Researcher: The surface in question is a patch of short helical stretches and neighbouring loops on RsmD, a 16S rRNA (guanine(966)-N(2))-methyltransferase from a Chloroflexota bacterium. A nanobody covers it.

Target: MGTPRANARTPARIPRVRVIAGSAKGRTLDAPRDGATRPATDRIRESLFAILEPVLGDARVLDLFAGAGTLGIEALSRGAASVTFVERSAEALKALRKNIATTHFDDRAEVVSANVLGFLEQIAGSYDVVFCDPPFADTAMLEATLAHPRLAAALAPEAYVVARVLRKHQPRVPAGARVLRVKQIGEESLLFLRYDADGGGG

Starting nanobody: QVQLQESGGGLVQAGGSLRLSCVASGRGSSLGLVVWFRQAPGKERKFVAAINDRTTVYAESVKGRFTISRDNAKNTVHLQMNSLKPEDTAVYYCHSLTRSTGEQYWGKGTQVTVSS

Backbone model:
């Protein structure tokens, strides 16, 4: 499991992430071997899910930029009805699929191998919670995702869209959405967004 | 009040180039995020490229062929399209969030037709 790639030593420790609460509490989740994703810390996940607790039971969750799935898997452990995970990286997908299997959430997880903006062009269904956690360097990707015309149309009434960002790189929020809460944790912020029911219209 | 106008479309042979422009006019119309979408007849509108103050992002199908850039002094975003293919044929739309308010605007589109 933690074996390095064939021709190289791993230059840094692979971060360990545990499911914090719920039916899979304590299970260790693998990180992608290439180190390209940055999982939210325990402190960030604790704060996020404390805020989401009243809305997670039986929620339909969309984990955009899923990485190894640490946000979506935590949501499943805490009672979400389903999670759709969107991820394009082969190494991240390998870790994600293993983590879903290890936590026994296969029957409530859908994994979509796609770029997020391409996925949104074909999005179907209605989601109660959406995680937007792209790499911090990809600020245009985050803004284009939040402003994507089909995102608003895929939100259930009272849905939360949550973005994780660097404190100094706050995204532009489309006028059809408003920031309900900002939670600052170190150099990062969690933005909790609510989109208007008539959804940025255009 | 605020209007977006695309220009630069037309008919071009495969392998050719076109440069699209998206110009914002009206008071308070400073461009923030600009996204190019395209829509072929009978198809869903698809993402092409986006630019904000800091970074760019491209659809996989156009990486290496298309370049998005901005000229803040002229309140304009350009899409340079090289090595055009027949599958690039579509109406191209710019979509923008204004810099200060995040108000959303769409252009009317410009037709790009790539013949073989």
């Amino acid at each position: 499991m933690g074996t390095p790639r064939a021709n190289a030593r791993t230059p840094a420790r692979i971060p360990r992430v545990r499911v914090i609460a719920g039916s899979a509490k304590g299970r260790t989740l693998d990180a992608p071997r290439d180190g390209a994703t940055r999982p939210a810390t325990d402190r960030i996940r604790e704060s996020l899910f404390a805020i989401l607790e009243p809305v997670l039971g039986d929620a339909r969750v969309l984990d955009l930029f899923a990485g190894a799935g640490t946000l979506g898997i935590e949501a499943l452990s805490r009672g979400a009805a389903s999670v759709t995970f969107v991820e394009r990286s082969a190494e991240a997908l390998k870790a994600l699929r293993k983590n879903i299997a290890t936590t026994h959430f296969d029957d409530r997880a859908e994994v979509v191998s796609a770029n997020v903006l391409g996925f949104l062009e074909q999005i179907a269904g209605s989601y109660d919670v959406v995680f937007c956690d792209p790499p911090f360097a990809d600020t245009a990707m985050l803004e284009a995702t939040l402003a994507h015309p089909r995102l608003a149309a895929a939100l259930a009434p009272e849905a939360y869209v949550v973005a994780r960002v660097l404190r100094k790189h706050q995204p532009r929020v489309p006028a059809g959405a408003r920031v309900l809460r900002v939670k600052q944790i170190g150099e990062e912020s969690l933005l909790f967004l609510r989109y208007d029911a008539d959804g940025g219209g255009g | 009040q605020v209007q977006l106008q695309e220009s630069g479309g037309g008919l071009v042979q495969a392998g050719g180039s076109l440069r699209l422009s998206c110009v914002a006019s009206g008071r308070g119309s400073s461009l923030g995020l600009v996204v190019w979408f395209r829509q072929a007849p009978g198809k869903e509108r698809k993402f092409v490229a986006a630019i904000n103050d800091r970074t760019t992002v491209y659809a996989e199908s156009v990486k290496g062929r298309f370049t998005i850039s901005r000229d803040n002094a002229k309140n304009t975003v350009h899409l340079q399209m090289n090595s055009l293919k027949p599958e690039d044929t579509a109406v191209y739309y710019c979509h923008s969030l204004t810099r200060s308010t995040g108000e959303q605007y769409w252009g009317k589109g410009t037709q790009v037709t790539v013949s073989s």

How do they meet?

Modeller: Numbering runs sequentially along each chain, with no antibody scheme. The binder's CDR1 and CDR2 face the target's T139 to E143, CDR3 lies along R172 to A175, and the framework reaches L117, E121 and P149. All structures and effects here are computed, and none is confirmed by experiment.

Researcher: Take R99V in CDR3. The binder's R99 makes a backbone hydrogen bond to the target's R172, but also puts like charges close together. What happens?

Modeller: Predicted binding is essentially unchanged, so the starting design remains the running best. Valine only grazes R172. Relief from repulsion may offset the lost hydrogen bond.

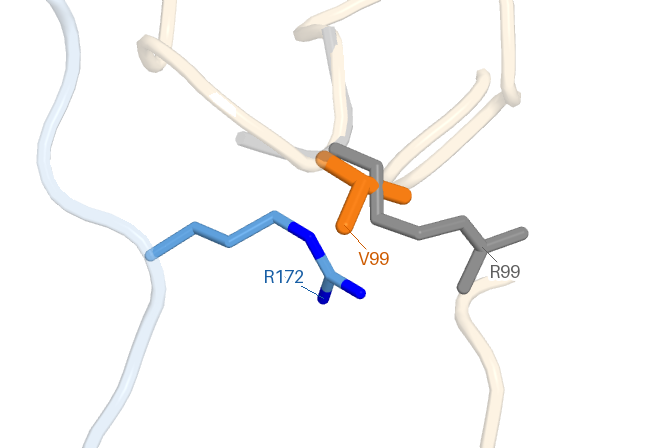
R99V beside the target's R172, with the old side chain gray, the new one orange and target residues blue. Only one of the repeated predictions is pictured each time, with dashes for its possible hydrogen bonds; some don't hold up in repeat predictions, and the text doesn't count them.

Researcher: What about N52Y in CDR2? The asparagine hydrogen-bonds to the target's T139, both backbone and side chain, and to E143, while resting against A140 and E143.

Modeller: That variant underperforms badly in silico. It has no reliable docked position, so its contacts can't be read. A large ring probably cannot fit where the small amide sits.

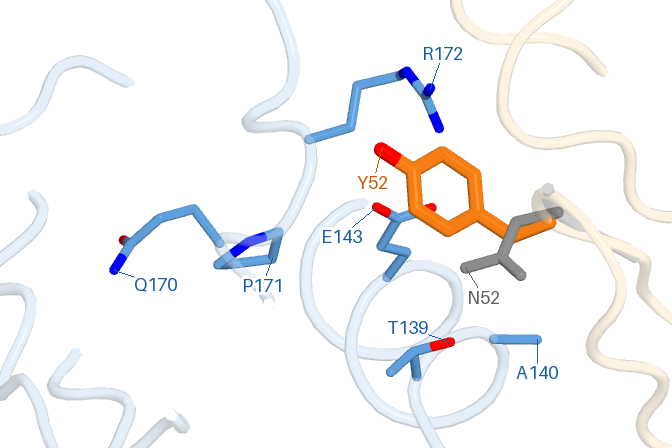
N52Y laid onto the earlier design's pose, with the target's T139, A140, E143 and R172.

Researcher: In CDR1, L33 leans on the target's E143. How does L33Y do?

Modeller: Predicted binding is much weaker, and the complex becomes uncertain. Tyrosine may be the wrong shape for the space against that helix.

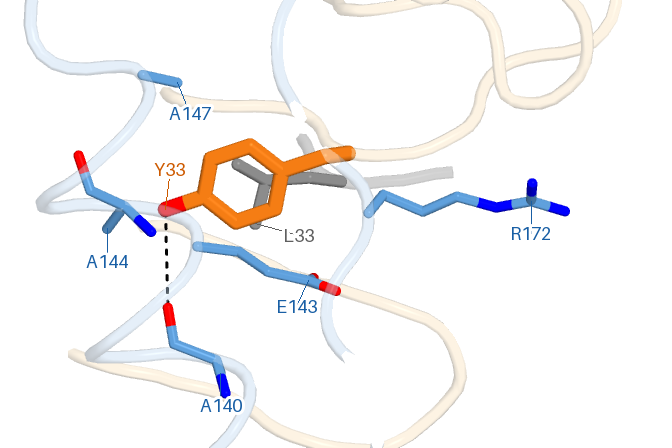
L33Y near the target's A140, E143, A144, A147 and R172.

Researcher: Its neighbour G32 only brushes the target's R172. And with G32I?

Modeller: It underperforms the running best in silico. Isoleucine does settle against R172, and the binder's T55 gains a hydrogen bond to the T139 backbone, but R99 loses its backbone bond to R172. The loop may need glycine's small size or flexibility more than extra contact.

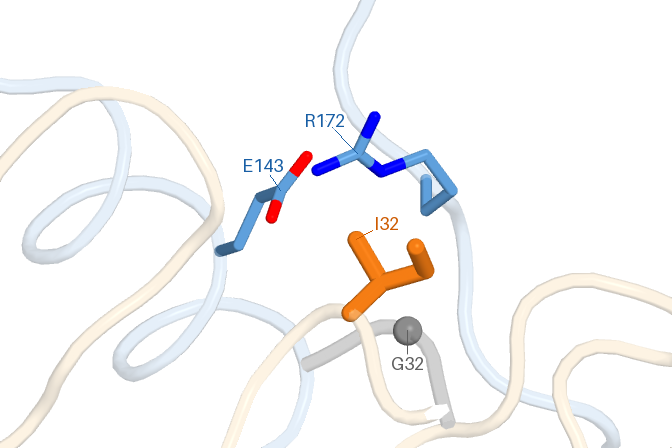
G32I with the target's E143 and R172.

Researcher: Back at the leucine lying against the target's E143, what does L33M do?

Modeller: Predicted binding is far weaker, with no dependable pose. Methionine is hydrophobic and close to leucine in size, so taken with tyrosine, this suggests that leucine's particular branched shape matters.

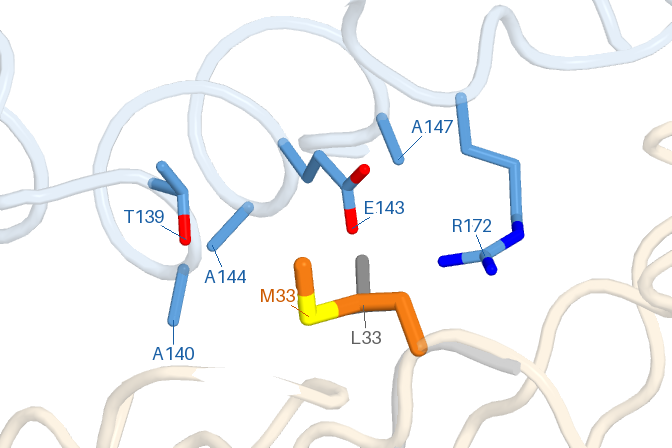
L33M laid onto the earlier design's pose, near the target's A140, E143, A144 and A147.

Researcher: G32K puts a positive charge in place of the glycine that skims the target's R172. What follows?

Modeller: Weaker predicted binding. Lysine forms a salt bridge with the target's E143 and lies against R172, and T55 again gains its bond to the T139 backbone. However, the binder's L97 loses contact with A147, and W106 with P149. Both replacements of this glycine add local contacts while costing others, so a side chain here probably shifts how the binder sits.

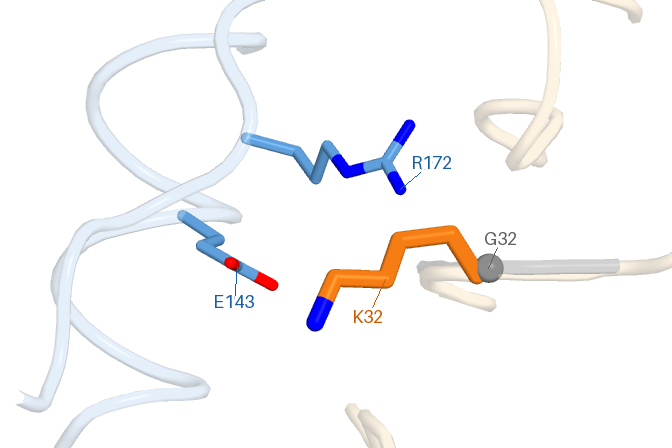
G32K with the target's E143 and R172.

Researcher: At the base of CDR3, H95 hardly reaches the target's A147. How does H95Y fare?

Modeller: It outperforms the starting design in silico and becomes the running best. Tyrosine rests on A147 and hydrogen-bonds to its backbone. Elsewhere, T55 gains the T139 backbone bond and R99 loses its bond to R172. Those side effects also accompany G32I, so the likelier source of the gain is the longer ring spanning a gap that histidine leaves open.

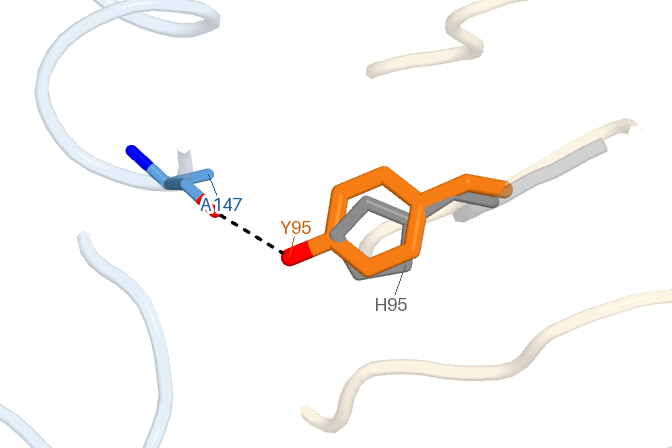
H95Y beside the target's A147.

Researcher: With Y95 in place, T55 in CDR2 hydrogen-bonds to the target's T139 side chain and the backbones of T139 and A140. What does T55S change?

Modeller: Predicted binding is weaker than for the running best, although serine keeps those bonds. The binder's N52 shifts its close contact from E143 to T139, Y95 loses its hydrogen bond to A147, and L97 comes away from A147 too. Threonine's methyl group may steady an arrangement that extends across the interface.

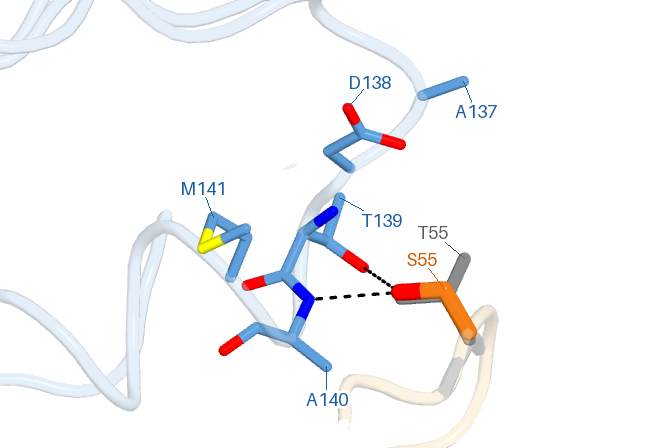
T55S with the target's A137 to M141.

Researcher: And T55A, at that same threonine bonded to the target's T139 and A140?

Modeller: This also underperforms in silico. Alanine has no hydroxyl, and only light contact with A137, T139 and A140 remains. Together with serine, it suggests that both the hydroxyl and the methyl contribute.

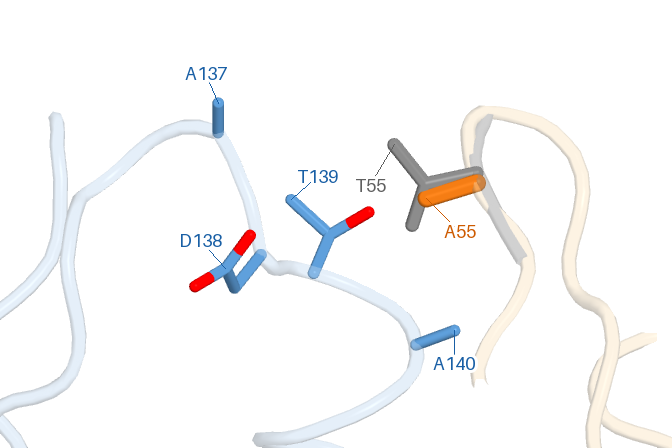
T55A with the target's A137 to A140.

Researcher: N52V replaces the asparagine bonded to the target's T139 and E143 with something of similar size. What is the result?

Modeller: Much weaker predicted binding, and no trustworthy placement. Since compact valine fares poorly as well, bulk alone is unlikely to explain the tyrosine result. Neither can reproduce the amide's hydrogen bonds.

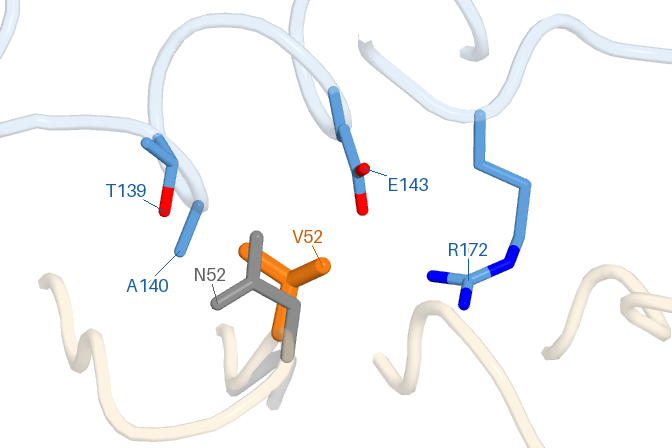
N52V laid onto the earlier design's pose, with the target's T139, A140, E143 and R172.

Researcher: In CDR3, L97 nestles among the target's A147, R172 and P174. What about L97Y?

Modeller: The variant underperforms by a wide margin in silico, and its docking is unresolved. Leucine already seems to fill the space between helix and loop, which would leave little room for a rigid ring.

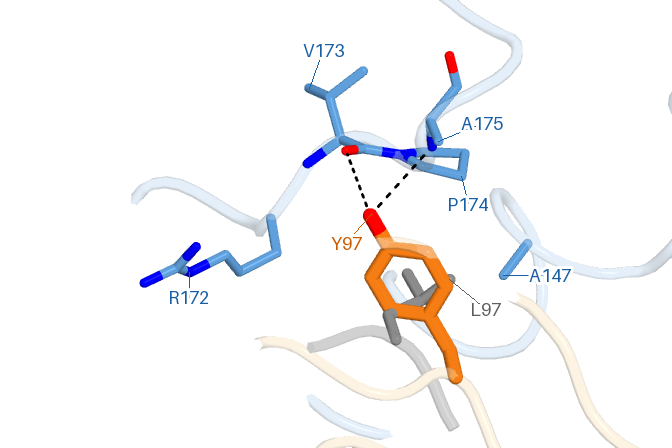
L97Y with the target's A147 and R172 to A175.

Researcher: Next door, T98 makes only glancing contact with the target's R172. How does T98V compare?

Modeller: Predicted binding is stronger, and V98 joins Y95 in the running best. Valine itself has no consistent contact with the target. Instead, the binder's L33 gains contact with A144, Y95 with P149 and R99 with R172, while K46 loses contact with E121. The effect looks indirect, perhaps through the shape of CDR3.

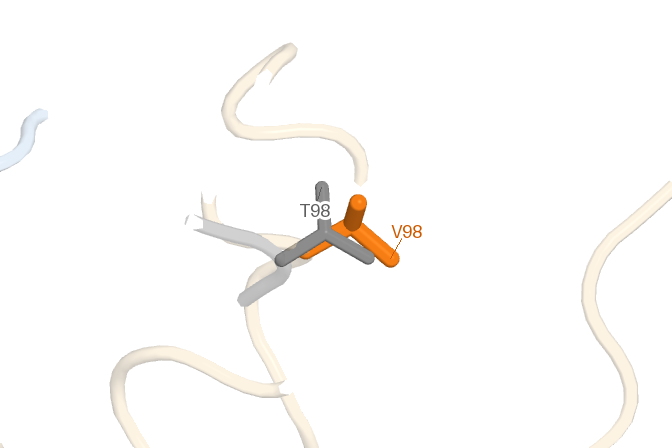
T98V, with no target residue close enough to be drawn.

Researcher: Further along CDR3, G102 forms a backbone-to-backbone hydrogen bond with the target's A175. What does G102N do?

Modeller: It outperforms the running best in silico and is carried forward. Asparagine keeps the A175 bond, adds hydrogen bonds to R172 and the V173 backbone, and fits against V173 and P174. A short, neutral amide seems well suited to this loop, with its available backbone groups and nearby positive charge.

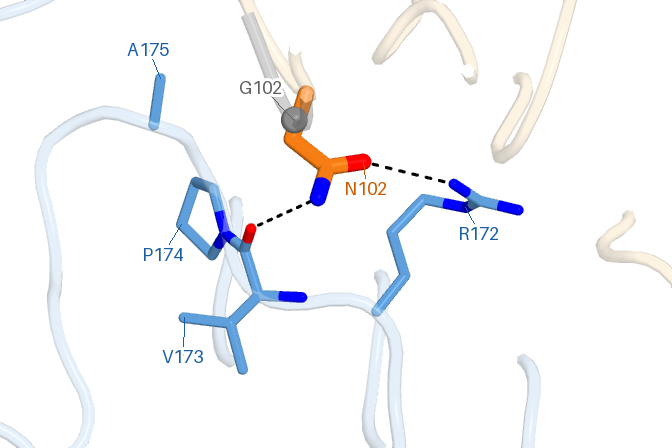
G102N with the target's R172 to A175.

Researcher: In that design, V98 at most skims the target's R172. What comes of V98N?

Modeller: Predicted binding stays about level, so the running best keeps valine. Asparagine is just as marginal to R172. Because a polar residue serves about as well, hydrophobicity is unlikely to explain the earlier gain, and the contacts don't settle what does.

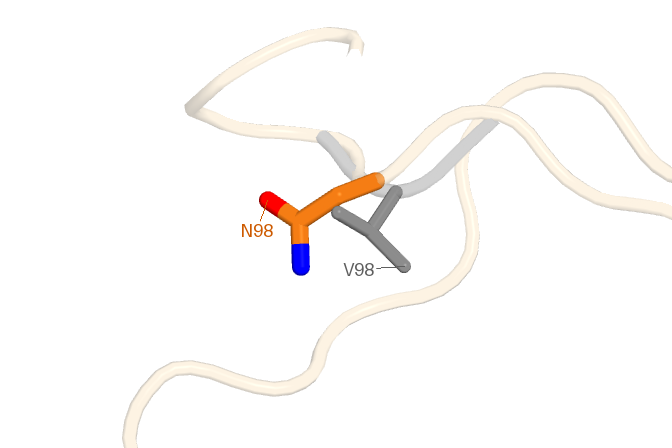
V98N, with no target residue near enough to be drawn.

Researcher: What about T55L, at the threonine that hydrogen-bonds to the target's T139 and A140?

Modeller: It falls far behind in silico, with no credible bound arrangement. Leucine removes the hydroxyl and adds bulk, probably crowding the start of the target's helix. None of serine, alanine or leucine matches threonine here.

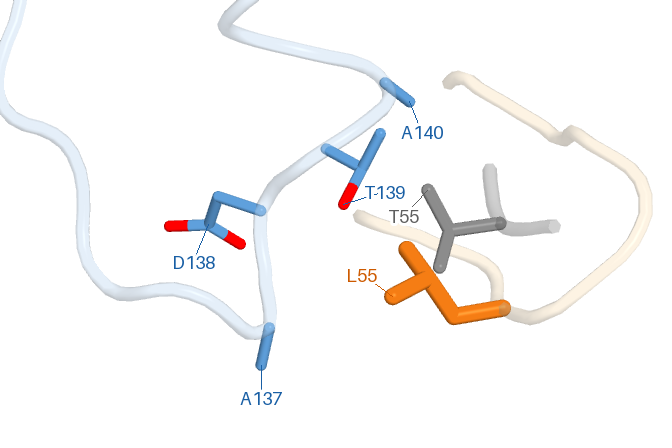
T55L with the target's A137 to A140.

Researcher: Which design is best overall?

Modeller: The one carrying H95Y+T98V+G102N. Its predicted binding is much stronger than the starting design's, and the interface is modelled with confidence.

Final nanobody: QVQLQESGGGLVQAGGSLRLSCVASGRGSSLGLVVWFRQAPGKERKFVAAINDRTTVYAESVKGRFTISRDNAKNTVHLQMNSLKPEDTAVYYCYSLVRSTNEQYWGKGTQVTVSS

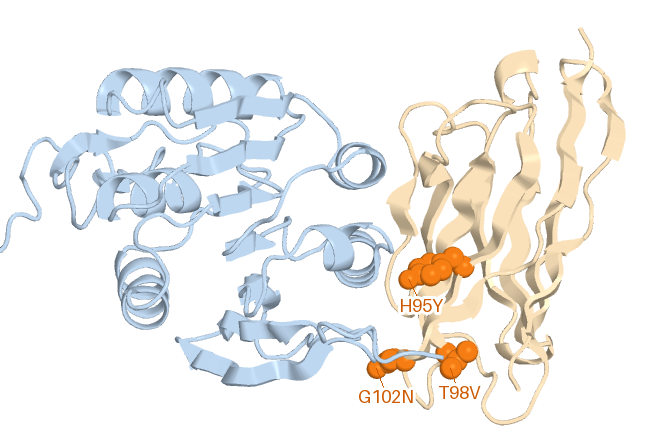
The whole final complex, with the target pale blue, the binder pale orange and side chains that differ from the start as orange spheres.

Researcher: So what does this target want from a binder?

Modeller: The predictions favor a closely fitted polar anchor at the target's T139, A140 and E143, supplied by the binder's N52 amide and T55 hydroxyl and methyl. Around it, they favor leucine at binder position 33 against E143, leucine at 97 between A147 and P174, and glycine at 32.

In CDR3, they favor side chains that reach the target's backbone: tyrosine at 95 for A147, and asparagine at 102 for the R172 to A175 loop. Position 98 takes valine or asparagine, and 99 appears tolerant. The binder's D53 salt bridge to R172 and the framework contacts from F47 to L117 and W106 to P149 are present in both the starting and final models, though no replacement tests them.

The predictions argue against aromatic rings at 33, 52 and 97, methionine at 33, nonpolar replacements at 52 and 55, and long or bulky side chains at 32, where even a new salt bridge comes with weaker predicted binding.